# Substitutions in a nanobody against a Peptococcaceae nucleoid-associated protein

The target is a nucleoid-associated protein from Peptococcaceae, or possibly one domain of it: MLENLSGVIGDIQKVQEKLKQMTVEAGTEKGTVRVVLNGNQEIMEFYLDRDYLRKTPAEEIQNIIADVFGRAIKESKQMVKDEALKISNNLGLPNIPGLT

The starting nanobody binder, numbered sequentially along its chain: QVQLVESGGGLVQAGGSLRLSCVVSGSSFIPLIAGWYRQAPGKQRELVAAIASGGITDYVDSVKGRFTISKDNAKKTVYLQMNSLKPEDTADYFCNLIAVDGLFLTVWGQGTQVTVSS

A model of the two together, with the target as the first chain:
Amino acid sequence: MLENLSGVIGDIQKVQEKLKQMTVEAGTEKGTVRVVLNGNQEIMEFYLDRDYLRKTPAEEIQNIIADVFGRAIKESKQMVKDEALKISNNLGLPNIPGLT
Amino acid sequence: QVQLVESGGGLVQAGGSLRLSCVVSGSSFIPLIAGWYRQAPGKQRELVAAIASGGITDYVDSVKGRFTISKDNAKKTVYLQMNSLKPEDTADYFCNLIAVDGLFLTVWGQGTQVTVSS
Repeated sequence: MLENLSGVIGDIQKVQEKLKQMTVEAGTEKGTVRVVLNGNQEIMEFYLDRDYLRKTPAEEIQNIIADVFGRAIKESKQMVKDEALKISNNLGLPNIPGLT
Repeated sequence: QVQLVESGGGLVQAGGSLRLSCVVSGSSFIPLIAGWYRQAPGKQRELVAAIASGGITDYVDSVKGRFTISKDNAKKTVYLQMNSLKPEDTADYFCNLIAVDGLFLTVWGQGTQVTVSS
């Protein structure tokens, strides 16, 4: 088995497990819509205020939900990228488009 | 989409040399480990050599001193220089990449055949 890379493979495995436990949150300022995703972009929580739903036009609700999920997904992807860059930096890896 | 295209395989006599190339295409991903695997008929695919993005390399014992893995970041290419080839090196050789593109992903090439005649 490859000896010199066992530590790197182990670090990748640890980051994969860590990301399952890490979360990001996005929502509206008033807390009427809120979502929590983990590093695998799985939905951990989704909250939609019932009074807000009742009193708000459907088109507005759709746009806000799309915005909140879009922001949460972007943050989750950034969190994965940040953790992967820590592995890359610990190995002295260069930054290049698509590789960094 | 991350894609891998291998080339450089062929028929060579024992003691000869070949250089395999694996061109990595795609954008918005972070490569972590690239490797070459091989699979002989009737056998399981085995790791031959690996290179981490920082340049750390490793080899299976049977190829140490004969094979060299390397990369060229500007060309997005991973190489396997195979010297002192033996008939037992005959196999399909596959490039592999472990990377991040929003999530962790593993990508395989389609393979390139190496046949070493005695």

All structures and effects described here are computed rather than measured, so real binding may differ.

1. How does the binder fare with Ala52Thr/Ile56Lys/Asp101Pro/Leu103Gly? It comes out behind the starting design in the prediction, with no reliable pose. Originally, Ile56 in CDR2 rests on target Leu5, Ala52 grazes target Leu5 and Leu93, and Leu103 in CDR3 lies against target Asn40 and Gln41. Glycine removes that last side chain and proline restricts the loop, but neither can be singled out. The starting design remains the parent, the best so far.

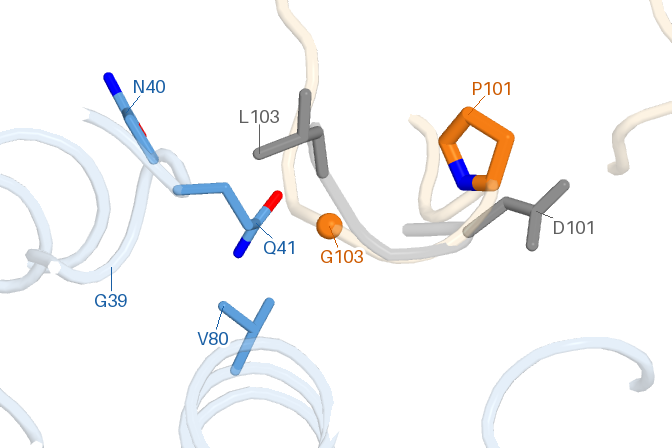
Leu103Gly and Asp101Pro near target Gly39, Asn40, Gln41 and Val80, with old side chains gray, new ones orange and target residues blue. Dashes in these pictures mark polar contacts in a single prediction; the description keeps to bonds found in a majority of the models.

2. What does Ile56Arg do on its own? The variant comes out ahead and becomes the parent. Isoleucine packs against target Leu5, whereas arginine only brushes Leu5 and Glu3. Binder Ala52 now meets target Leu5, framework Leu47 shifts from target Leu2 to Ser6, and binder Asp58 loses its contacts with target Leu2 and Glu3. A positive charge may suit the acidic Glu3, but no salt bridge appears, and the contacts do not clearly explain the gain.

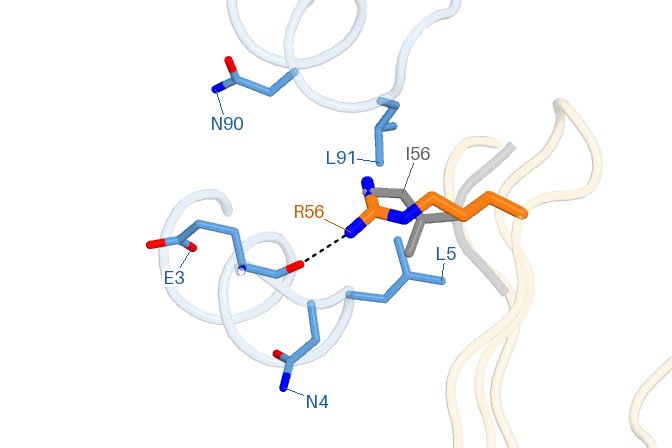
Ile56Arg with target Glu3, Asn4 and Leu5.

3. What follows from Ile30Leu/Ala50His/Gly54Thr/Gly102Pro? The prediction puts it far behind, and the model cannot place it with confidence. In the parent, Ile30 of CDR1 touches target Gly98 and Leu99, Ala50 sits against target Leu5, and the Gly102 backbone hydrogen-bonds to target Gln41. Histidine could crowd Leu5, while proline lacks a backbone NH and constrains CDR3. Either might contribute.

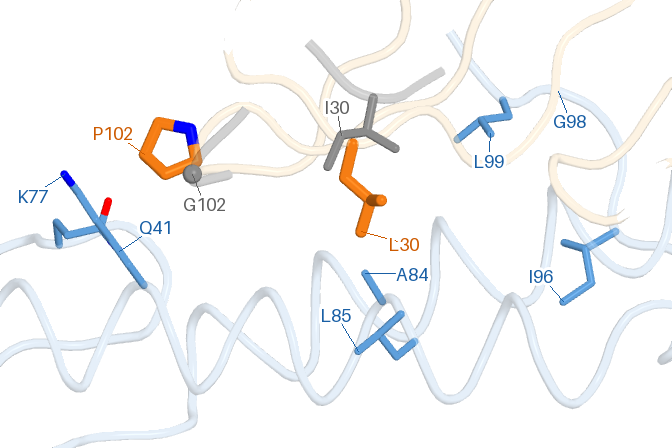
Ile30Leu and Gly102Pro with target Gln41, Ile96, Gly98 and Leu99.

4. How does Arg56His compare? It comes out about level, so the parent keeps arginine. Histidine skims target Leu2 and Leu5 much as arginine skims Glu3 and Leu5, and binder Asp58 adds a hydrogen bond to the target Asn4 backbone. Since histidine is mostly neutral, a full positive charge seems unnecessary at this lightly engaged position.

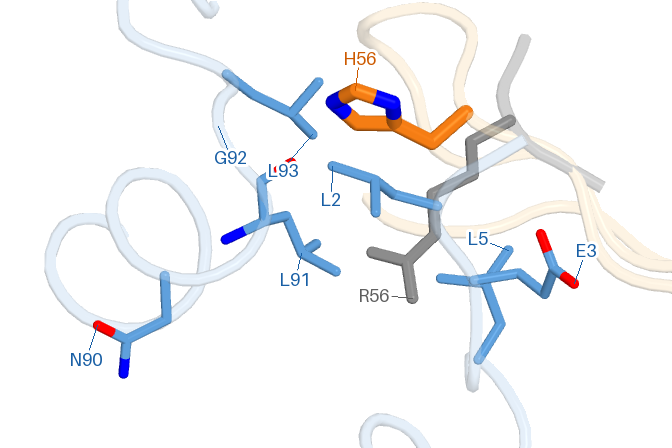
Arg56His with target Leu2, Glu3 and Leu5.

5. What happens with Gly54Asn/Gly102Lys? This pair falls behind the parent. Asn54 in CDR2 packs against target Leu93 and Pro94, where glycine hardly reached Leu93, and binder Leu32 gains target Ile12. However, Lys102 loses the backbone hydrogen bond to target Gln41, binder Ile30 leaves target Gly98 and Leu99, and binder Phe104 leaves target Val80. The new packing apparently fails to offset these losses.

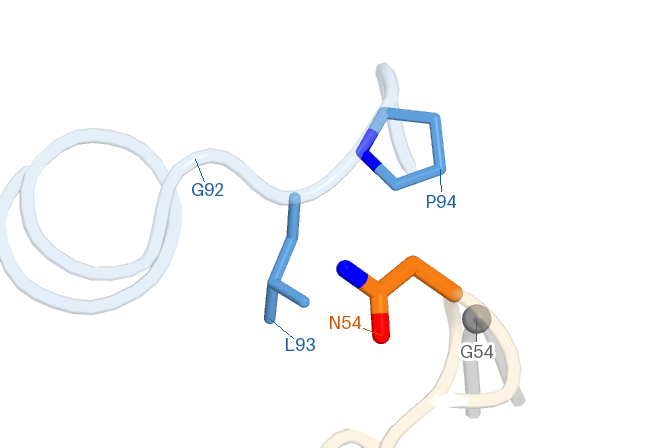
Gly54Asn with target Gly92, Leu93 and Pro94.

6. Where does Ile33Thr/Ile51Tyr/Asp58Phe/Thr106Pro land? It finishes far behind, without a trustworthy pose. The parent's Ile33 in CDR1 meets a hydrophobic patch of target Val8, Ile9 and Leu91, which the smaller, polar threonine would probably cover less well. Phenylalanine also lacks the carboxylate of Asp58, a residue that hydrogen-bonds to the target Leu5 backbone. Binder positions 51 and 106 have only slight contact, though they could affect loop shape.

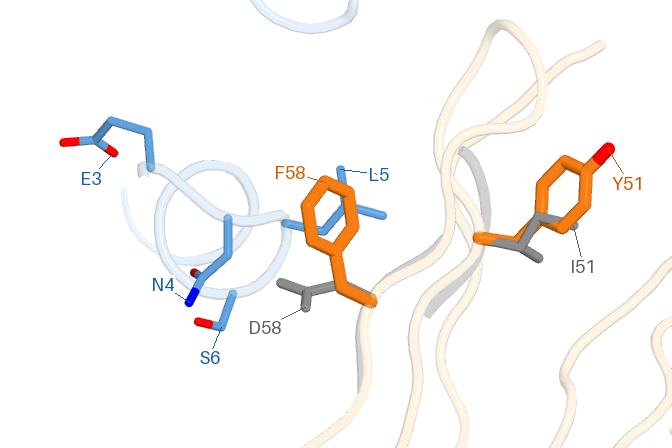
Asp58Phe and Ile51Tyr, laid onto the parent's pose, with target Glu3, Asn4, Leu5 and Ser6.

7. What is the effect of Phe104Trp? The prediction places it behind the parent and gives no dependable pose. Phe104 in CDR3 nestles between two helical stretches of the target, touching Ile12, Val15, Gln16 and Leu19 on one and Val80, Glu83, Ala84 and Ile87 on the other. Tryptophan is also aromatic, so the likely difficulty is fitting its larger ring system into this mostly hydrophobic pocket.

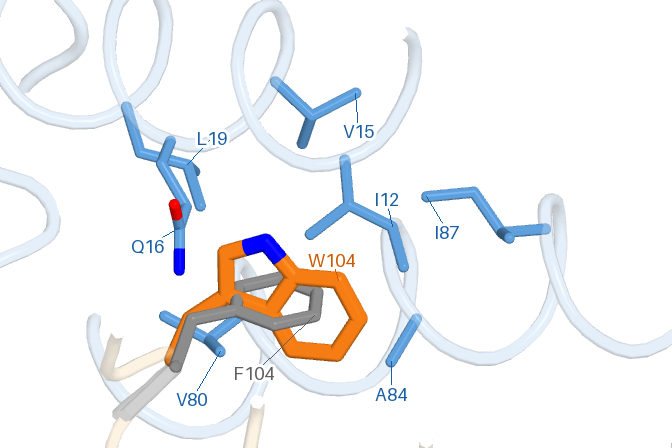
Phe104Trp with target Ile12, Val15, Leu19, Val80 and Ile87.

8. How does Ala52Thr/Arg56Thr/Leu103Gly/Leu105Ser perform? It comes out far behind, and its position on the target is unresolved. Threonine adds a branch where binder Ala52 meets target Leu5, and Gly103 has no side chain to lay against target Asn40 and Gln41. Both also feature in round 1, which makes them suspects, but they are never tested apart.

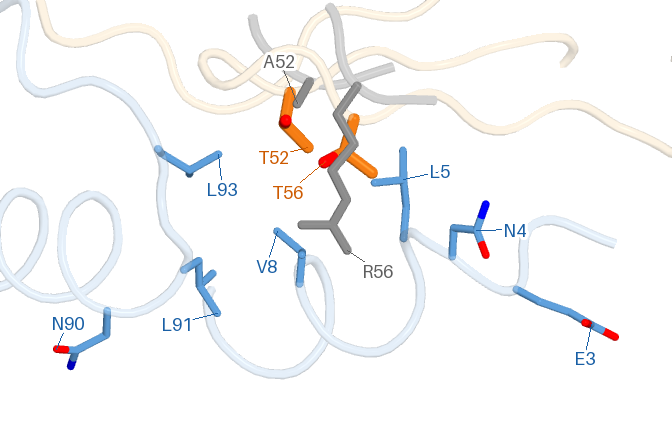
Arg56Thr and Ala52Thr with target Glu3, Leu5, Leu91 and Leu93.

9. What comes of Arg56Tyr/Ile98Thr/Gly102Lys/Leu103Lys? The variant trails far behind, with no convincing pose. Ile98 in the parent's CDR3 packs against target Ile9 and Ile12, and threonine offers them less hydrophobic surface. Lysines also replace the binder residues that engage target Asn40 and Gln41. Gly102Lys accompanies a setback in round 5 too, although neither round isolates it.

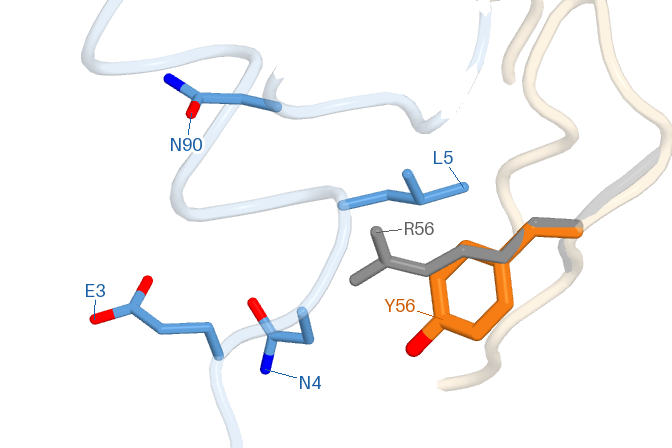
Arg56Tyr, laid onto the parent's pose, with target Glu3, Asn4, Leu5 and Asn90.

10. What does Ser53Ala/Leu103Arg bring? It comes out ahead in the prediction, and both substitutions pass into the new parent. Arg103 trades leucine's packing on target Asn40 and Gln41 for a hydrogen bond to the Asn40 backbone, a plausible match between a long hydrogen-bond donor and a polar loop. Binder position 53 merely shifts its faint contact from target Leu93 to Ile96. The credit belongs to the pair.

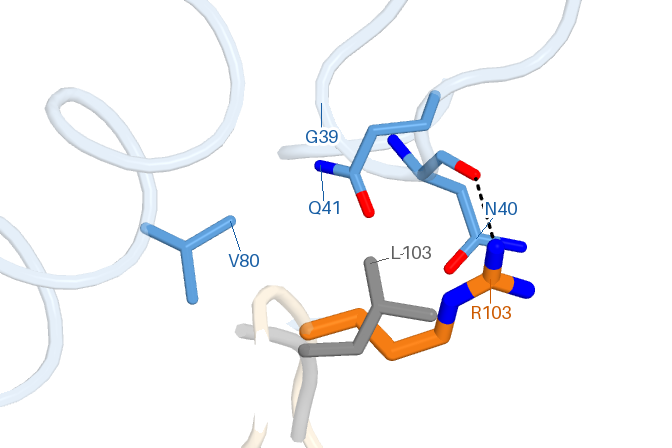
Leu103Arg with target Gly39, Asn40, Gln41 and Val80.

11. How does Gly102Tyr fare alone? It ends up behind the parent. Tyrosine leans on target Lys77 but gives up glycine's backbone hydrogen bond to target Gln41. Binder Ile30, Val100 and Phe104 gain target Ile96, Ala84 and Glu83 respectively, while binder Leu32 loses Ile96. Lysine at 102 also lacks the Gln41 bond, suggesting that glycine permits a backbone shape or close approach that matters more than added packing.

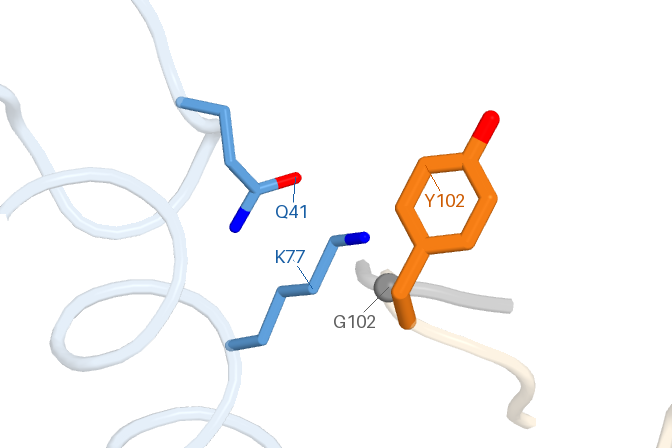
Gly102Tyr with target Gln41 and Lys77.

12. What results from Arg56Leu/Asp58Glu/Ile98Tyr/Arg103Phe? This combination comes out behind. Leu56 keeps arginine's contact with target Leu5. Glu58 extends its hydrogen bonding from the target Leu5 backbone to Glu3 and Asn4, and Tyr98 retains target Ile9 and Ile12 while bonding to Gln13. Phe103, however, loses the hydrogen bond to target Asn40 and only skims that loop. This loss may matter, but the contacts alone do not settle the cause.

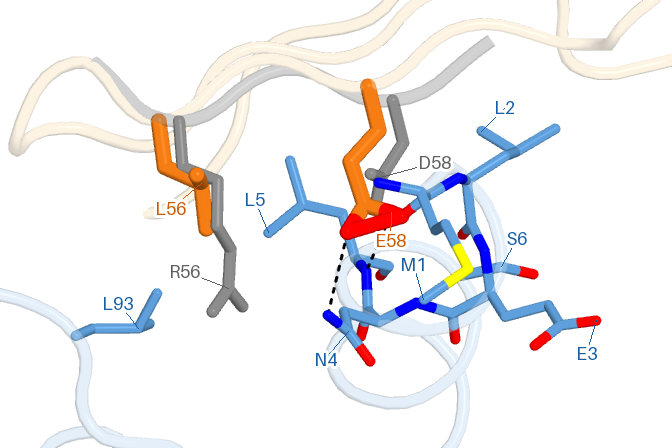
Asp58Glu and Arg56Leu with target Met1, Leu2, Glu3, Asn4 and Leu5.

13. What results from Ser28Gly/Ala34Met/Asp58Glu/Ile98Tyr? The prediction puts it ahead, and the parent now takes all four substitutions. Glu58, longer than aspartate, keeps the hydrogen bond to the target Leu5 backbone and adds bonds to the backbone and side chain of Ser6. A carboxylate suits the start of a helix, where backbone NH groups are exposed. Tyr98 again combines packing on target Ile9 and Ile12 with a bond to Gln13. Binder Gly28 and Met34 make no lasting contact but may reshape CDR1, where Leu32 and Ile33 gain target Leu91 and Ile30 replaces Leu32 on target Ile96. The contrast with round 12 could reflect these CDR1 changes, the retained arginines, or both.

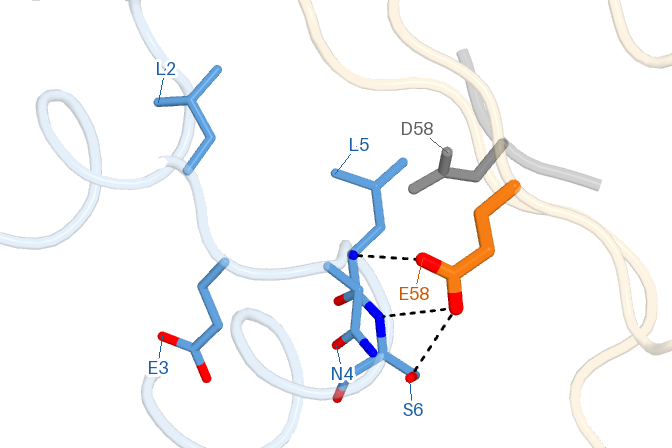
Asp58Glu with target Asn4, Leu5 and Ser6.

14. Where does Gly54Asp/Arg56Phe/Glu58Asp/Tyr98Gln stand? It comes out far behind the parent. Asp54 rests on target Leu93, and Phe56 packs on target Asn4 and Leu5 in place of arginine's Leu2 contact and Glu3 backbone bond. Asp58 bonds to the target backbone from Glu3 to Leu5 but misses Ser6. Gln98 keeps only target Ile12, and binder Leu32 and Ile33 leave target Leu91. Thinner hydrophobic coverage of the helices is a plausible contributor.

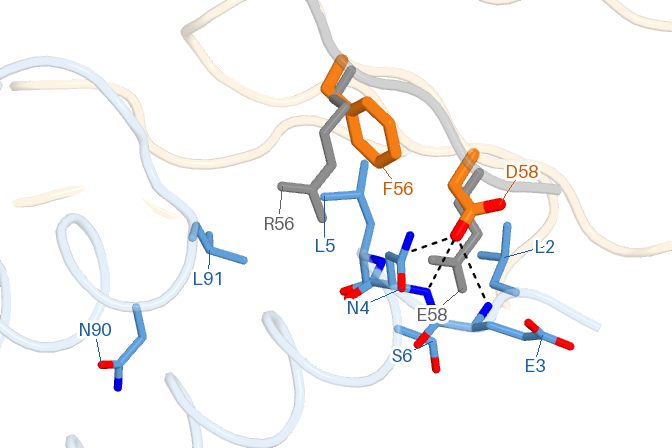
Glu58Asp and Arg56Phe with target Leu2, Glu3, Asn4, Leu5 and Ser6.

15. What does Ile33Trp do? It drops the design far behind, and the model finds no secure placement. Binder Ile33 fits against target Val8, Ile9 and Leu91, where a broad, rigid indole probably lacks room. Together with round 6, which includes threonine here, this suggests that the patch prefers a medium-sized aliphatic side chain.

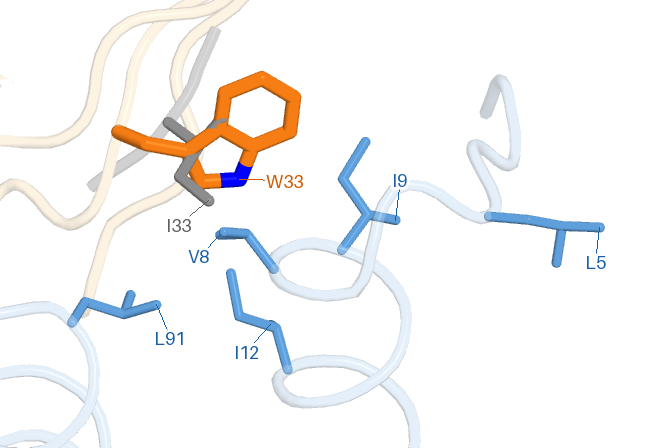
Ile33Trp with target Val8, Ile9, Ile12 and Leu91.

16. How does Ile30Phe/Val100Thr turn out? The pair comes out far behind in the prediction. Binder Ile30 packs against Ile96, Gly98 and Leu99 in the target's C-terminal tail, whereas Phe30 holds no stable contact. Thr100 still grazes target Val80 but no longer Ala84, and binder Arg56 loses target Leu2. Releasing the tail looks the likelier cause, although the added polarity at 100 may contribute.

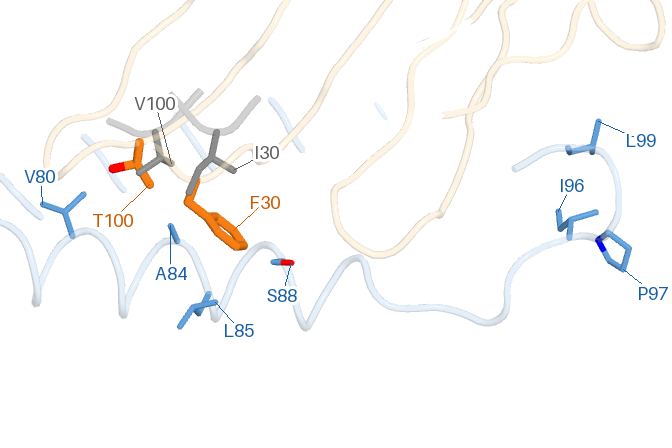
Ile30Phe and Val100Thr with target Val80, Ala84, Ile96 and Leu99.

17. What happens with Glu58Trp/Val100Leu? The variant lands far behind the parent. Trp58 still packs on target Asn4 and Leu5 but loses glutamate's hydrogen bonds to Leu5 and Ser6. Leu100 presses more firmly on target Ala84 than valine does. Other contacts rearrange, with binder Ile30 leaving target Leu99 and binder Ile33 leaving Val8. The result is consistent with the helix start preferring a hydrogen-bond acceptor to aromatic bulk.

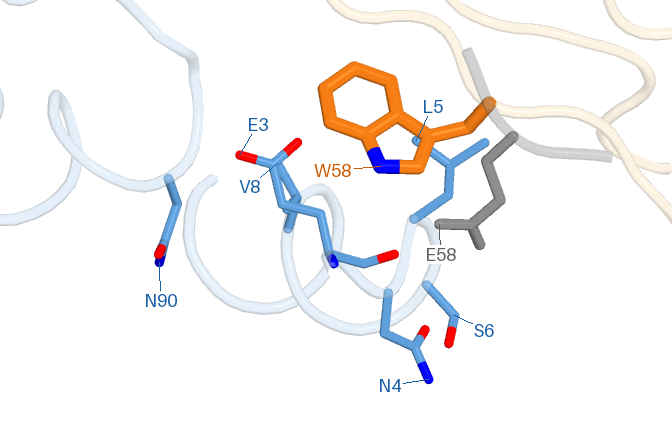
Glu58Trp with target Asn4, Leu5, Ser6 and Val8.

The best design overall comes from round 13 and carries Ser28Gly/Ala34Met/Ser53Ala/Ile56Arg/Asp58Glu/Ile98Tyr/Leu103Arg. It comes out far ahead of the start in the prediction, with moderate confidence in its interface.

Its sequence is: QVQLVESGGGLVQAGGSLRLSCVVSGSGFIPLIMGWYRQAPGKQRELVAAIAAGGRTEYVDSVKGRFTISKDNAKKTVYLQMNSLKPEDTADYFCNLYAVDGRFLTVWGQGTQVTVSS

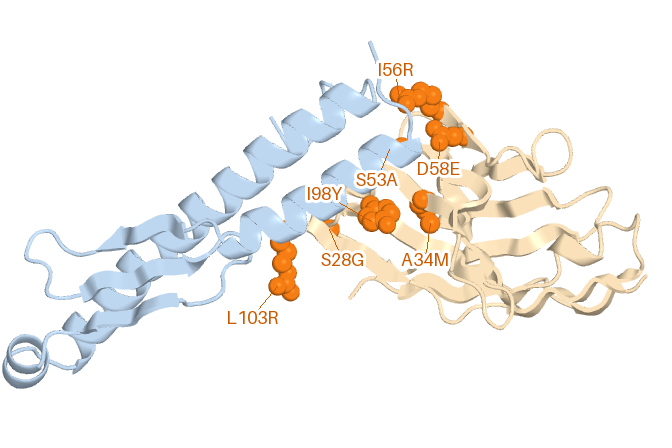
The whole final complex, with the target pale blue, the binder pale orange and side chains that differ from the start as orange spheres.

Against this target, the predictions favor closely fitted hydrophobic side chains with hydrogen bonds around them. Binder Phe104 fills the pocket between the helices, Ile33 covers target Val8, Ile9 and Leu91, and Ile30 holds the tail. Small alanines at binder positions 50 and 52 accommodate target Leu5, while Tyr98 offers a ring to target Ile9 and Ile12 and a hydroxyl to Gln13.

At the polar edges, the predictions favor a carboxylate at binder position 58, glutamate in the best design, and glycine at 102 for the backbone bond to target Gln41. Arginine suits binder position 56, though histidine does about as well where compared. Arg103 is retained on weaker evidence, since its bond to target Asn40 is not a steady feature of the final model.

The clearest things to avoid are tryptophan at binder positions 33 and 104 and tyrosine at 102, each tested alone. Combined substitutions also argue, less directly, against aromatics at 30 and 58, smaller polar residues at 98, and replacing Gly54.